# Swapping side chains in a minibinder against Synaptopodin 2-like protein

The starting design is a helical minibinder of 92 residues. Its target is Synaptopodin 2-like protein from jawed vertebrates, possibly a single domain of it.

Target: MGIGDYVCVTIGGGAPWGFRLQGGKEHKQPLQVTKVRKKSKACRAGLCEGDELISINSKPCSELTHSEAMQLIDGSSETLQILIKR

Starting design: SSKERAIEVIVEMVRFVLEQAAKDRKGAPEQLRGLYVIILLIIADFGFTKDDMKELRRIIRRLIRKKIKEHGFSPEIKEVLISLFRQLFFSP

Co-folded model of the target and the binder:
């Protein structure tokens, strides 16, 4: 059982990306992927359920509320890069 | 090794942000500062030694020089890059 790995996931093609999040600063829980839609852009890019988000387009996630994180994700027009810890 | 993979992740993020900076000059300074914070988190989490930092410095300097030559960034962006590079590798 290894320590969590950082994985850089780059998703192209614009929203919708095909994943959902739970958590956020206001819940005192890390932002985590709860669902990845099959055959979605996120799924093809290798995003997995349970992945903890560390950054969204290089913006650190530790101080983001759930809605702030969703705003950054939805505001990405063509490409979304997220750093996750698996 | 896990540190080798961490360096690969950092390089991929740096490459991505530099490509984004070539496309969106207005957002580049904030995105570069965010990248700096994330790199600090990774090097702290993996416990990079002085030797690890020397290797990372060499790789990142080469990548920055390559991207400056390729894209010809504005003076503002170059100043941010130089400042963040110095903070990362030459700060006390």
């Amino acid at each position: 059982m290894g320590i969590g790995d950082y994985v850089c996931v780059t998703i192209g093609g614009g929203a919708p990306w095909g994943f959902r999040l739970q958590g956020g600063k206001e819940h005192k829980q890390p932002l985590q992927v709860t669902k990845v839609r099959k055959k979605s852009k996120a799924c093809r890019a290798g995003l997995c359920e349970g992945d903890e988000l560390i950054s969204i387009n290089s913006k650190p996630c530790s101080e983001l509320t759930h809605s702030e994180a969703m705003q950054l994700i939805d505001g990405s027009s063509e490409t979304l890069q997220i750093l996750i810890k698996r | 090794s896990s540190k080798e993979r961490a360096i690969e992740v950092i390089v991929e993020m740096v490459r991505f942000v530099l490509e984004q900076a070539a496309k969106d000059r207005k957002g580049a300074p904030e995105q570069l500062r965010g990248l700096y914070v994330i790199i600090l988190l990774i090097i702290a989490d993996f416990g990079f030694t002085k030797d690890d930092m020397k290797e990372l410095r060499r790789i990142i300097r080469r990548l920055i020089r390559k991207k400056i030559k390729e894209h010809g960034f504005s003076p503002e962006i170059k100043e941010v890059l130089i400042s963040l590079f110095r903070q990362l590798f030459f700060s006390p």

All structures and binding outcomes here are computed predictions, not measurements.

On binder helix 1, Val9 rests on target Tyr6, Glu12 on target Cys8, Met13 on target Leu83, and Phe16 on target Thr79 and Gln81, all strand positions. On helix 2, Val37 and Ile38 meet the target loop at Pro60, while Ile42, Asp45 and Phe46 gather around target Tyr6.

Each design modifies the reference, the best design so far. Residues belong to the binder unless marked as the target's.

## 1. p.Glu12Tyr/p.Ile38Pro/p.Phe46His

Glu12 touches target Cys8, Ile38 target Ser55 and Pro60, and Phe46 target Tyr6. In this mutant, predicted binding is greatly diminished. No reliable placement emerges, possibly because proline disrupts helix 2.

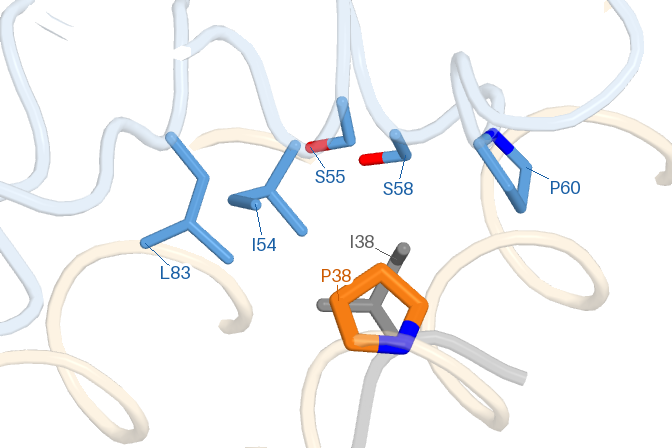
The p.Ile38Pro swap, old side chain gray and new orange, with target residues including Ser55 and Pro60 in blue. Each close-up shows one of several predicted models, with close polar atoms joined by dashes; only those that persist from model to model count as bonds in the text.

## 2. p.Phe16Leu/p.Gly34Tyr/p.Ile38Ser

Phe16 covers target Thr79 and Gln81, Gly34 grazes target Ser58 and Pro60, and Ile38 meets target Ser55 and Pro60. Predicted affinity goes down sharply, and the binder's position becomes uncertain. Reduced packing or crowding by tyrosine could contribute.

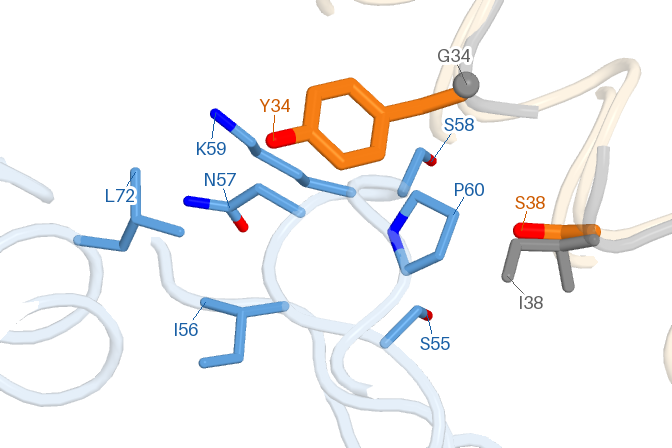
The p.Ile38Ser/p.Gly34Tyr swaps, overlaid on the reference pose near target Ser55, Ser58 and Pro60.

## 3. p.Ile38Thr/p.Phe46Met/p.Lys54Arg

Ile38 lies against target Ser55 and Pro60, and Phe46 against target Tyr6; Lys54, on helix 3, has no lasting target contact. With these swaps, the binder is expected to bind more tightly, and this design becomes the reference.

Thr38 hydrogen-bonds to the backbone of target Ser58, Met46 keeps target Tyr6, and Arg54 stays unengaged. Arg5 gains a salt bridge to target Asp5, and Ile42 reaches target Leu83. Threonine's hydroxyl plausibly suits the exposed loop backbone, though no swap is tested alone.

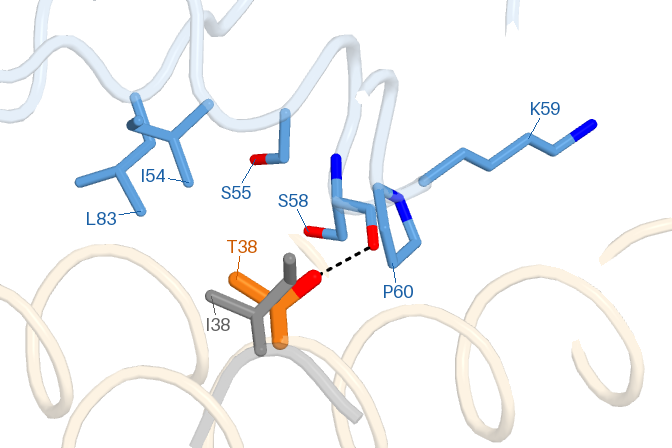
The p.Ile38Thr swap beside target Ser55, Ser58 and Pro60.

## 4. p.Met13Val/p.Phe16Tyr/p.Asp45Asn

Met13 contacts target Leu83, and Phe16 target Thr79 and Gln81. Asp45 hydrogen-bonds to target Tyr6 and forms a salt bridge with target Lys85. Modelled binding is greatly diminished, with no dependable pose. Asparagine lacks the charge for that bridge, which may contribute.

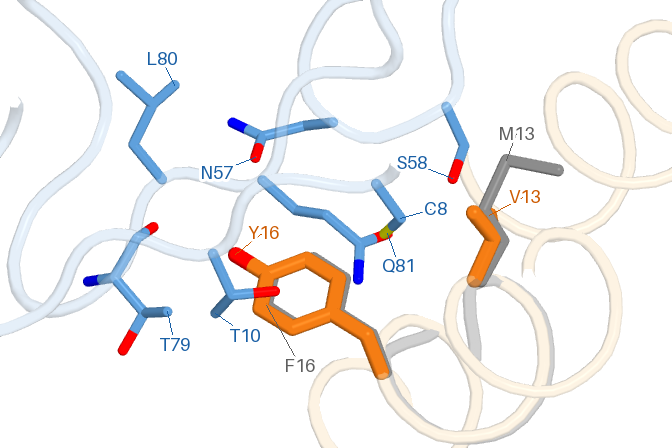
The p.Phe16Tyr/p.Met13Val swaps, overlaid on the reference pose near target Thr79 and Gln81.

## 5. p.Phe16Gln/p.Met46Gln/p.Pro75Glu

Phe16 sits on target Thr79 and Gln81, and Met46 on target Tyr6; Pro75, on helix 4, has no steady partner. Predicted affinity falls steeply. Gln16 hydrogen-bonds to target Thr10 but leaves target Thr79, Gln46 retains target Tyr6, and Thr38 loses its loop bond. The new polar contact seemingly cannot replace nonpolar packing.

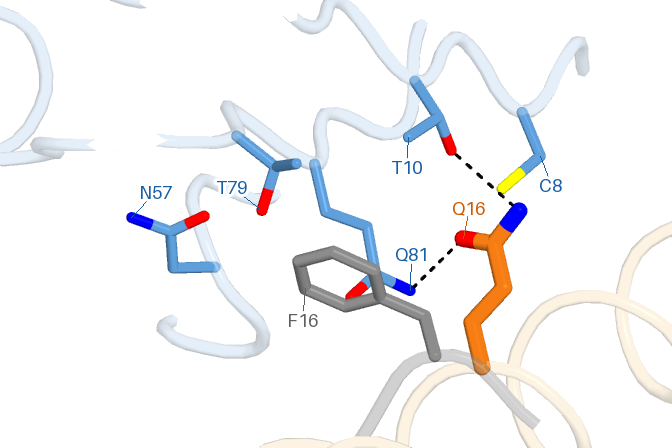
The p.Phe16Gln swap near target Thr10, Thr79 and Gln81.

## 6. p.Met13Arg/p.Leu35Met/p.Asp45Gly

Met13 touches target Leu83, Leu35 shares a backbone hydrogen bond with target Ser58, and Asp45 engages target Tyr6 and Lys85. The binder is expected to bind far less tightly, and its placement is unresolved. Glycine removes the acid and may loosen the helix, while arginine may suit the leucine surface poorly.

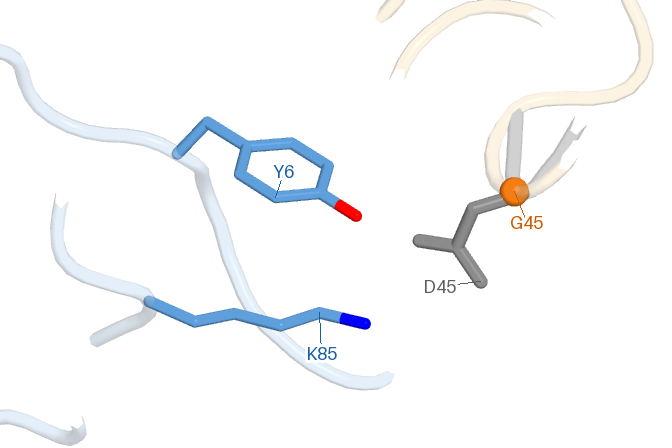
The p.Asp45Gly swap, overlaid on the reference pose beside target Tyr6 and Lys85.

## 7. p.Met13Leu/p.Ile42Val/p.Ile68Phe

Met13 and Ile42 share target Leu83, and Ile42 also meets target Tyr6; Ile68, on helix 3, lacks steady target contact. Predicted binding is roughly preserved, and the reference stands. Leu13 keeps target Leu83, Val42 keeps only target Tyr6, and Glu12 gains a backbone hydrogen bond with target Gln81. Similar nonpolar side chains appear tolerated here.

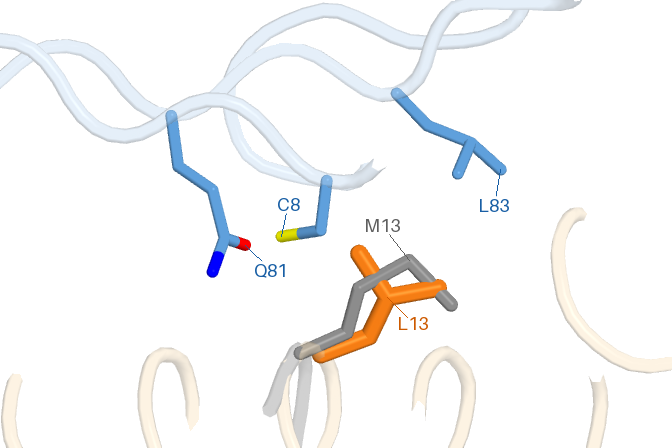
The p.Met13Leu swap near target Cys8, Gln81 and Leu83.

## 8. p.Val37Ala/p.Leu41Ile/p.Ile42Val

Val37 and Leu41 lean on target Pro60, and Ile42 on target Tyr6 and Leu83. Predicted affinity goes up, making this design the reference.

Ala37 and Ile41 still meet target Pro60, Val42 retains only target Tyr6, and Thr38 adds packing against target Ser55. Trimmer side chains may let helix 2 settle better. Since p.Ile42Val also appears in the neutral design 7, the other swaps or the combination may matter more.

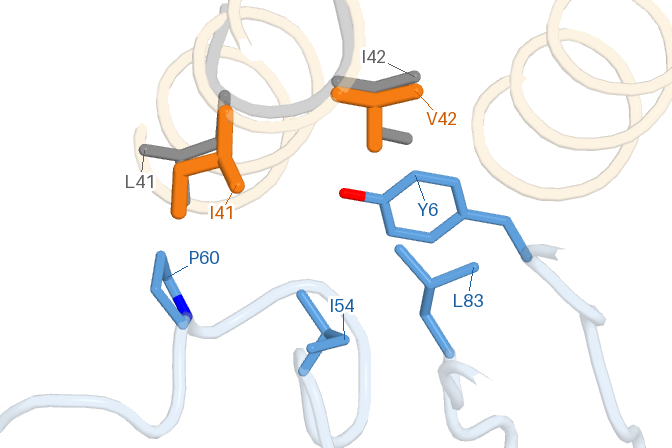
The p.Ile42Val/p.Leu41Ile swaps near target Tyr6, Pro60 and Leu83.

## 9. p.Phe16Gln/p.Gly34Asn/p.Thr38Ile

Phe16 covers target Thr79 and Gln81, Gly34 skims the target loop, and Thr38 engages target Ser55 and Ser58. Much weaker binding is expected. Gln16 hydrogen-bonds to target Gln81, and Asn34 and Ile38 touch target Pro60. However, the binder shifts, and positions 35 and 38 lose their hydrogen bonds to target Ser58, perhaps through crowding.

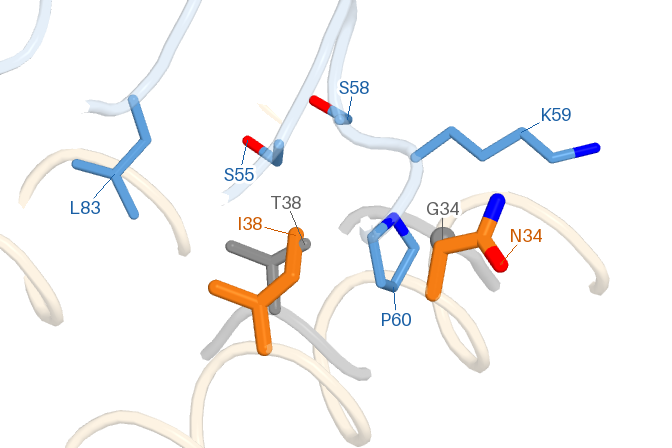
The p.Thr38Ile/p.Gly34Asn swaps beside target Ser55, Ser58 and Pro60.

## 10. p.Val9Asp/p.Phe16Thr/p.Leu35Glu

Val9 contacts target Tyr6, Phe16 target Thr79 and Gln81, and Leu35 the backbone of target Ser58. Computed binding is greatly diminished, without a trustworthy pose. Burying an acid against the target's aromatic ring is one likely cost.

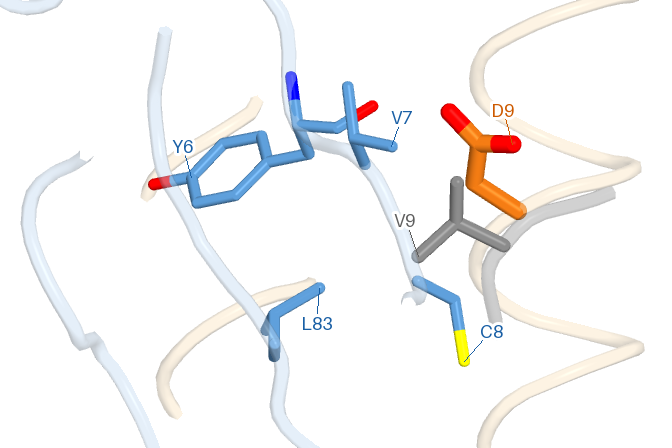
The p.Val9Asp swap, overlaid on the reference pose near target Tyr6 and Cys8.

## 11. p.Phe16Ile/p.Gln31Glu/p.Met46Gln

Phe16 spans target Thr79 and Gln81, Gln31 has a backbone hydrogen bond with target Ser58, and Met46 touches target Tyr6. Predicted affinity drops sharply. Gln46 holds its contact, but Ile16 misses target Thr79, and positions 31 and 38 lose their loop bonds. The grip probably loosens on both strand and loop.

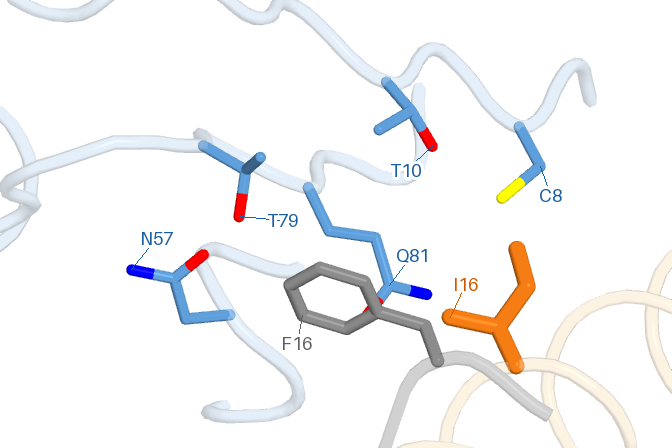
The p.Phe16Ile swap near target Thr79 and Gln81.

## 12. p.Val9Tyr/p.Ile41Leu/p.Asp45Glu

Val9 meets target Tyr6, Ile41 target Pro60, and Asp45 target Tyr6 and Lys85. The binder is expected to bind far less tightly and cannot be placed reliably. Leu41 was accommodated earlier, so suspicion falls on the larger side chains around target Tyr6.

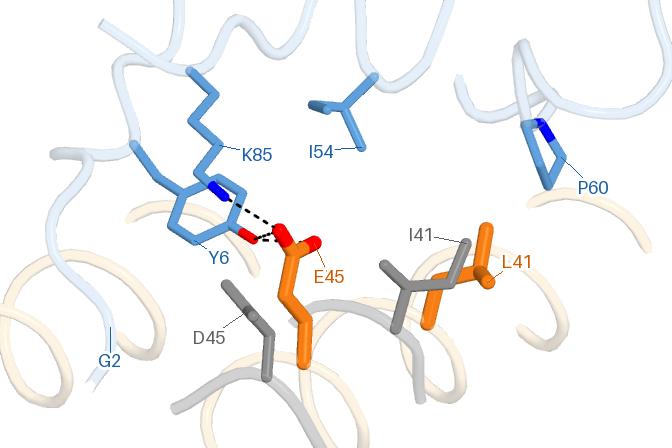
The p.Asp45Glu/p.Ile41Leu swaps near target Tyr6, Pro60 and Lys85.

## 13. p.Val9Phe/p.Thr38Gln/p.Val42Asp

Both valines rest on target Tyr6, while Thr38 engages target Ser55 and Ser58. Predicted binding is severely diminished, leaving the pose undetermined. Bulk at 9 and 38, or buried charge at 42, could be responsible.

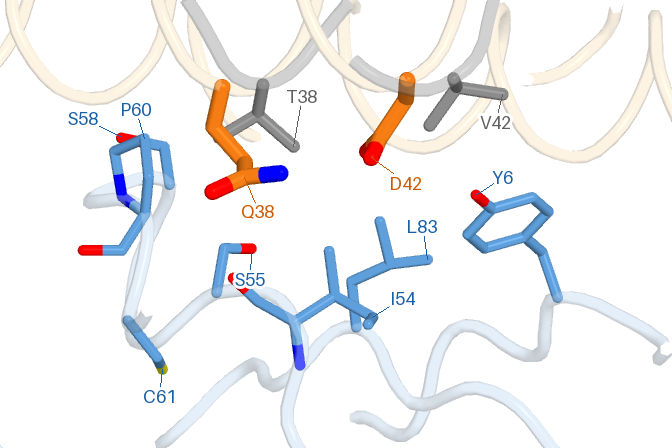
The p.Thr38Gln/p.Val42Asp swaps, overlaid on the reference pose near target Tyr6, Ser55 and Ser58.

## 14. p.Val9Thr/p.Ala37Ile/p.Asp45Glu

Val9 touches target Tyr6, Ala37 target Pro60, and Asp45 target Tyr6 and Lys85. Predicted affinity goes down steeply. Yet these contacts persist, and Thr9 adds a hydrogen bond to the backbone of target Tyr6 and packing against target Val7 and Cys8. The contacts do not explain the loss.

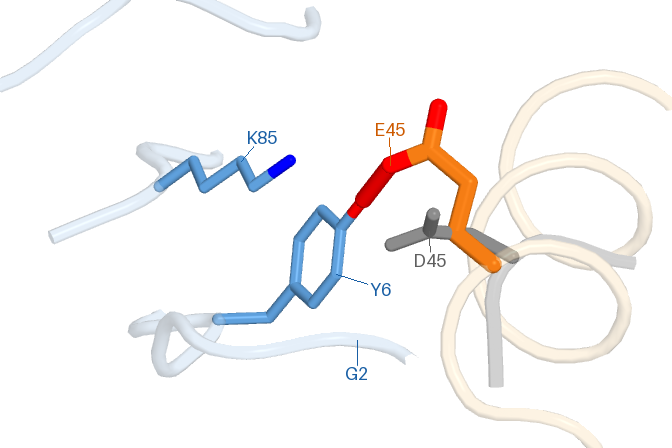
The p.Asp45Glu swap beside target Tyr6 and Lys85.

## 15. p.Phe16Gln/p.Thr38Ile/p.Leu81Ile

Phe16 lies over target Thr79 and Gln81, and Thr38 meets target Ser55 and Ser58; Leu81, on helix 4, has no regular target contact. The binder is expected to bind much less tightly. Gln16 trades target Thr79 for a bond to target Thr10. Ile38 touches the loop without hydrogen bonding, and Leu35, Ala37 and Ile41 lose their loop contacts, suggesting a poorly seated helix 2.

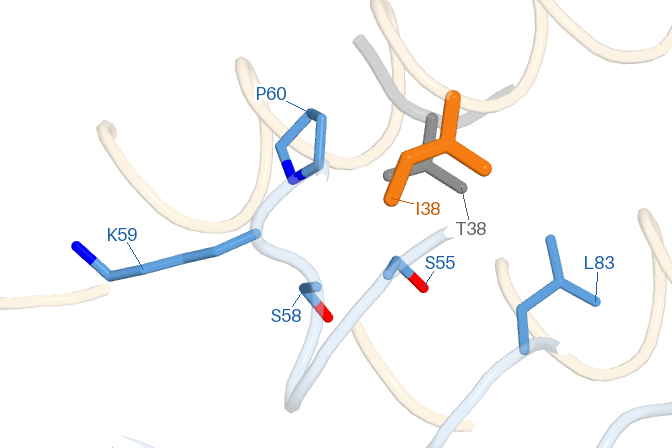
The p.Thr38Ile swap near target Ser55, Ser58 and Pro60.

## 16. p.Phe16Leu/p.Glu30Tyr/p.Ala37Gln

Phe16 contacts target Thr79 and Gln81, Glu30 brushes target Lys59, and Ala37 meets target Pro60. Modelled binding is greatly diminished. Tyr30 hydrogen-bonds to target Lys59 and Gln37 keeps its contact, but Leu16 loses target Thr79. Leucine may cover this strand less well than a flat ring.

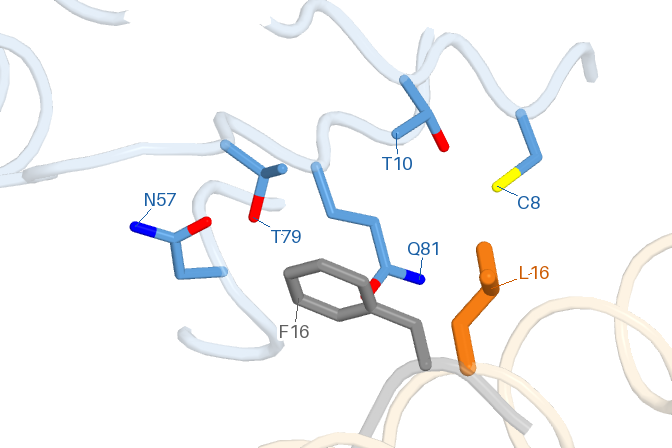
The p.Phe16Leu swap beside target Thr79 and Gln81.

## 17. p.Val17Ala/p.Glu30Tyr/p.Gln31Tyr

Val17 grazes target Ser58, Glu30 grazes target Lys59, and Gln31 has a backbone hydrogen bond with target Ser58. Predicted affinity goes down. Tyr30 settles against target Lys59, but Tyr31 loses the hydrogen bond, which may outweigh that gain.

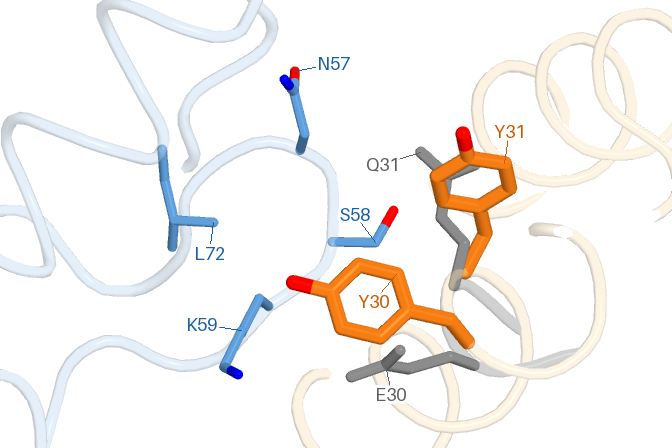
The p.Gln31Tyr/p.Glu30Tyr swaps near target Ser58 and Lys59.

## 18. p.Glu12Asp/p.Phe16Leu/p.Ala37Lys

Glu12 rests on target Cys8, Phe16 on target Thr79 and Gln81, and Ala37 on target Pro60. Far weaker binding is expected. Lys37 adds a salt bridge to target Glu63, but Asp12 disengages, Leu16 misses target Thr79, and Thr38 loses its loop bond. The charge pair apparently cannot compensate.

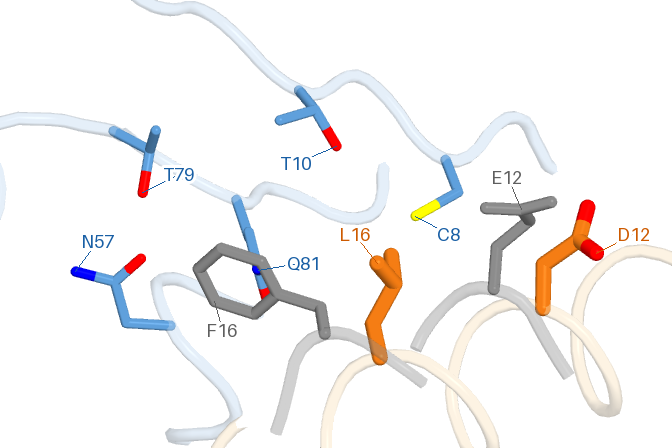
The p.Phe16Leu/p.Glu12Asp swaps near target Cys8, Thr79 and Gln81.

## 19. p.Glu12Gln/p.Glu30Arg/p.Thr38Asp

Glu12 meets target Cys8, Glu30 skims target Lys59, and Thr38 engages target Ser55 and Ser58. Predicted binding is greatly diminished. Gln12 and Arg30 keep similar contacts, while Asp38 hydrogen-bonds to target Ser55 instead of Ser58 and touches target Leu83. Leu35 and Ala37 lose their loop contacts, so an acid may fit poorly here.

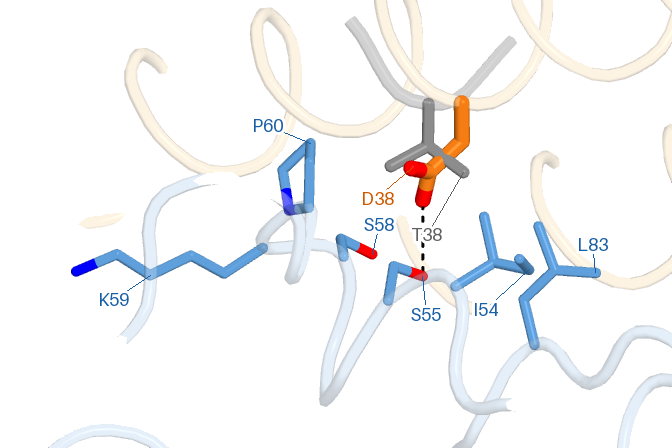
The p.Thr38Asp swap beside target Ser55, Ser58 and Leu83.

## What this target wants

Design 8 is the best overall, with a confidently modelled interface and far better predicted binding than the start. It carries p.Val37Ala/p.Ile38Thr/p.Leu41Ile/p.Ile42Val/p.Phe46Met/p.Lys54Arg.

Final design: SSKERAIEVIVEMVRFVLEQAAKDRKGAPEQLRGLYATILIVIADMGFTKDDMRELRRIIRRLIRKKIKEHGFSPEIKEVLISLFRQLFFSP

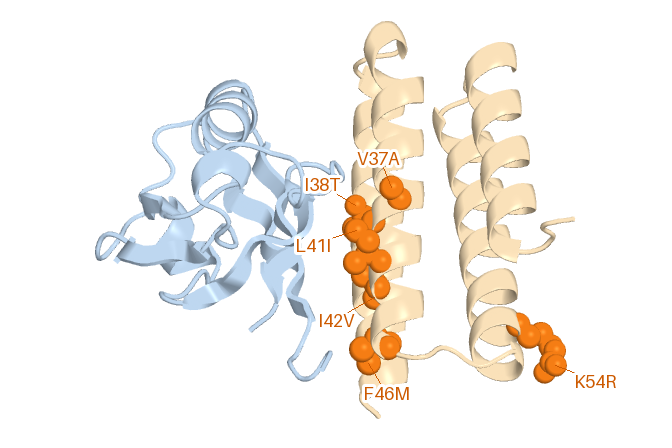
The final complex, target pale blue and binder pale orange, with side chains changed from the start as orange spheres.

Because swaps always come in groups, single-position preferences are inferences. Around target Tyr6, the predictions favor nonpolar Val9, Val42 and Met46, plus the short acid Asp45, which also pairs with target Lys85. Along the strands, they favor Glu12 reaching target Cys8, methionine or leucine at 13 on target Leu83, and Phe16 across target Thr79 and Gln81.

At the loop, they favor compact Ala37 and nonpolar Ile41 against target Pro60. Small, neutral Thr38 hydrogen-bonds to the backbone of target Ser58, alongside backbone bonds involving Gln31 and Leu35.

The predictions argue against replacing Val9, Phe16 or Asp45, since every design doing so fares far worse, even with conservative swaps. They also disfavor proline, charge or extra bulk at 38, charge on the nonpolar patches, and new polar contacts gained at the expense of existing packing and loop bonds.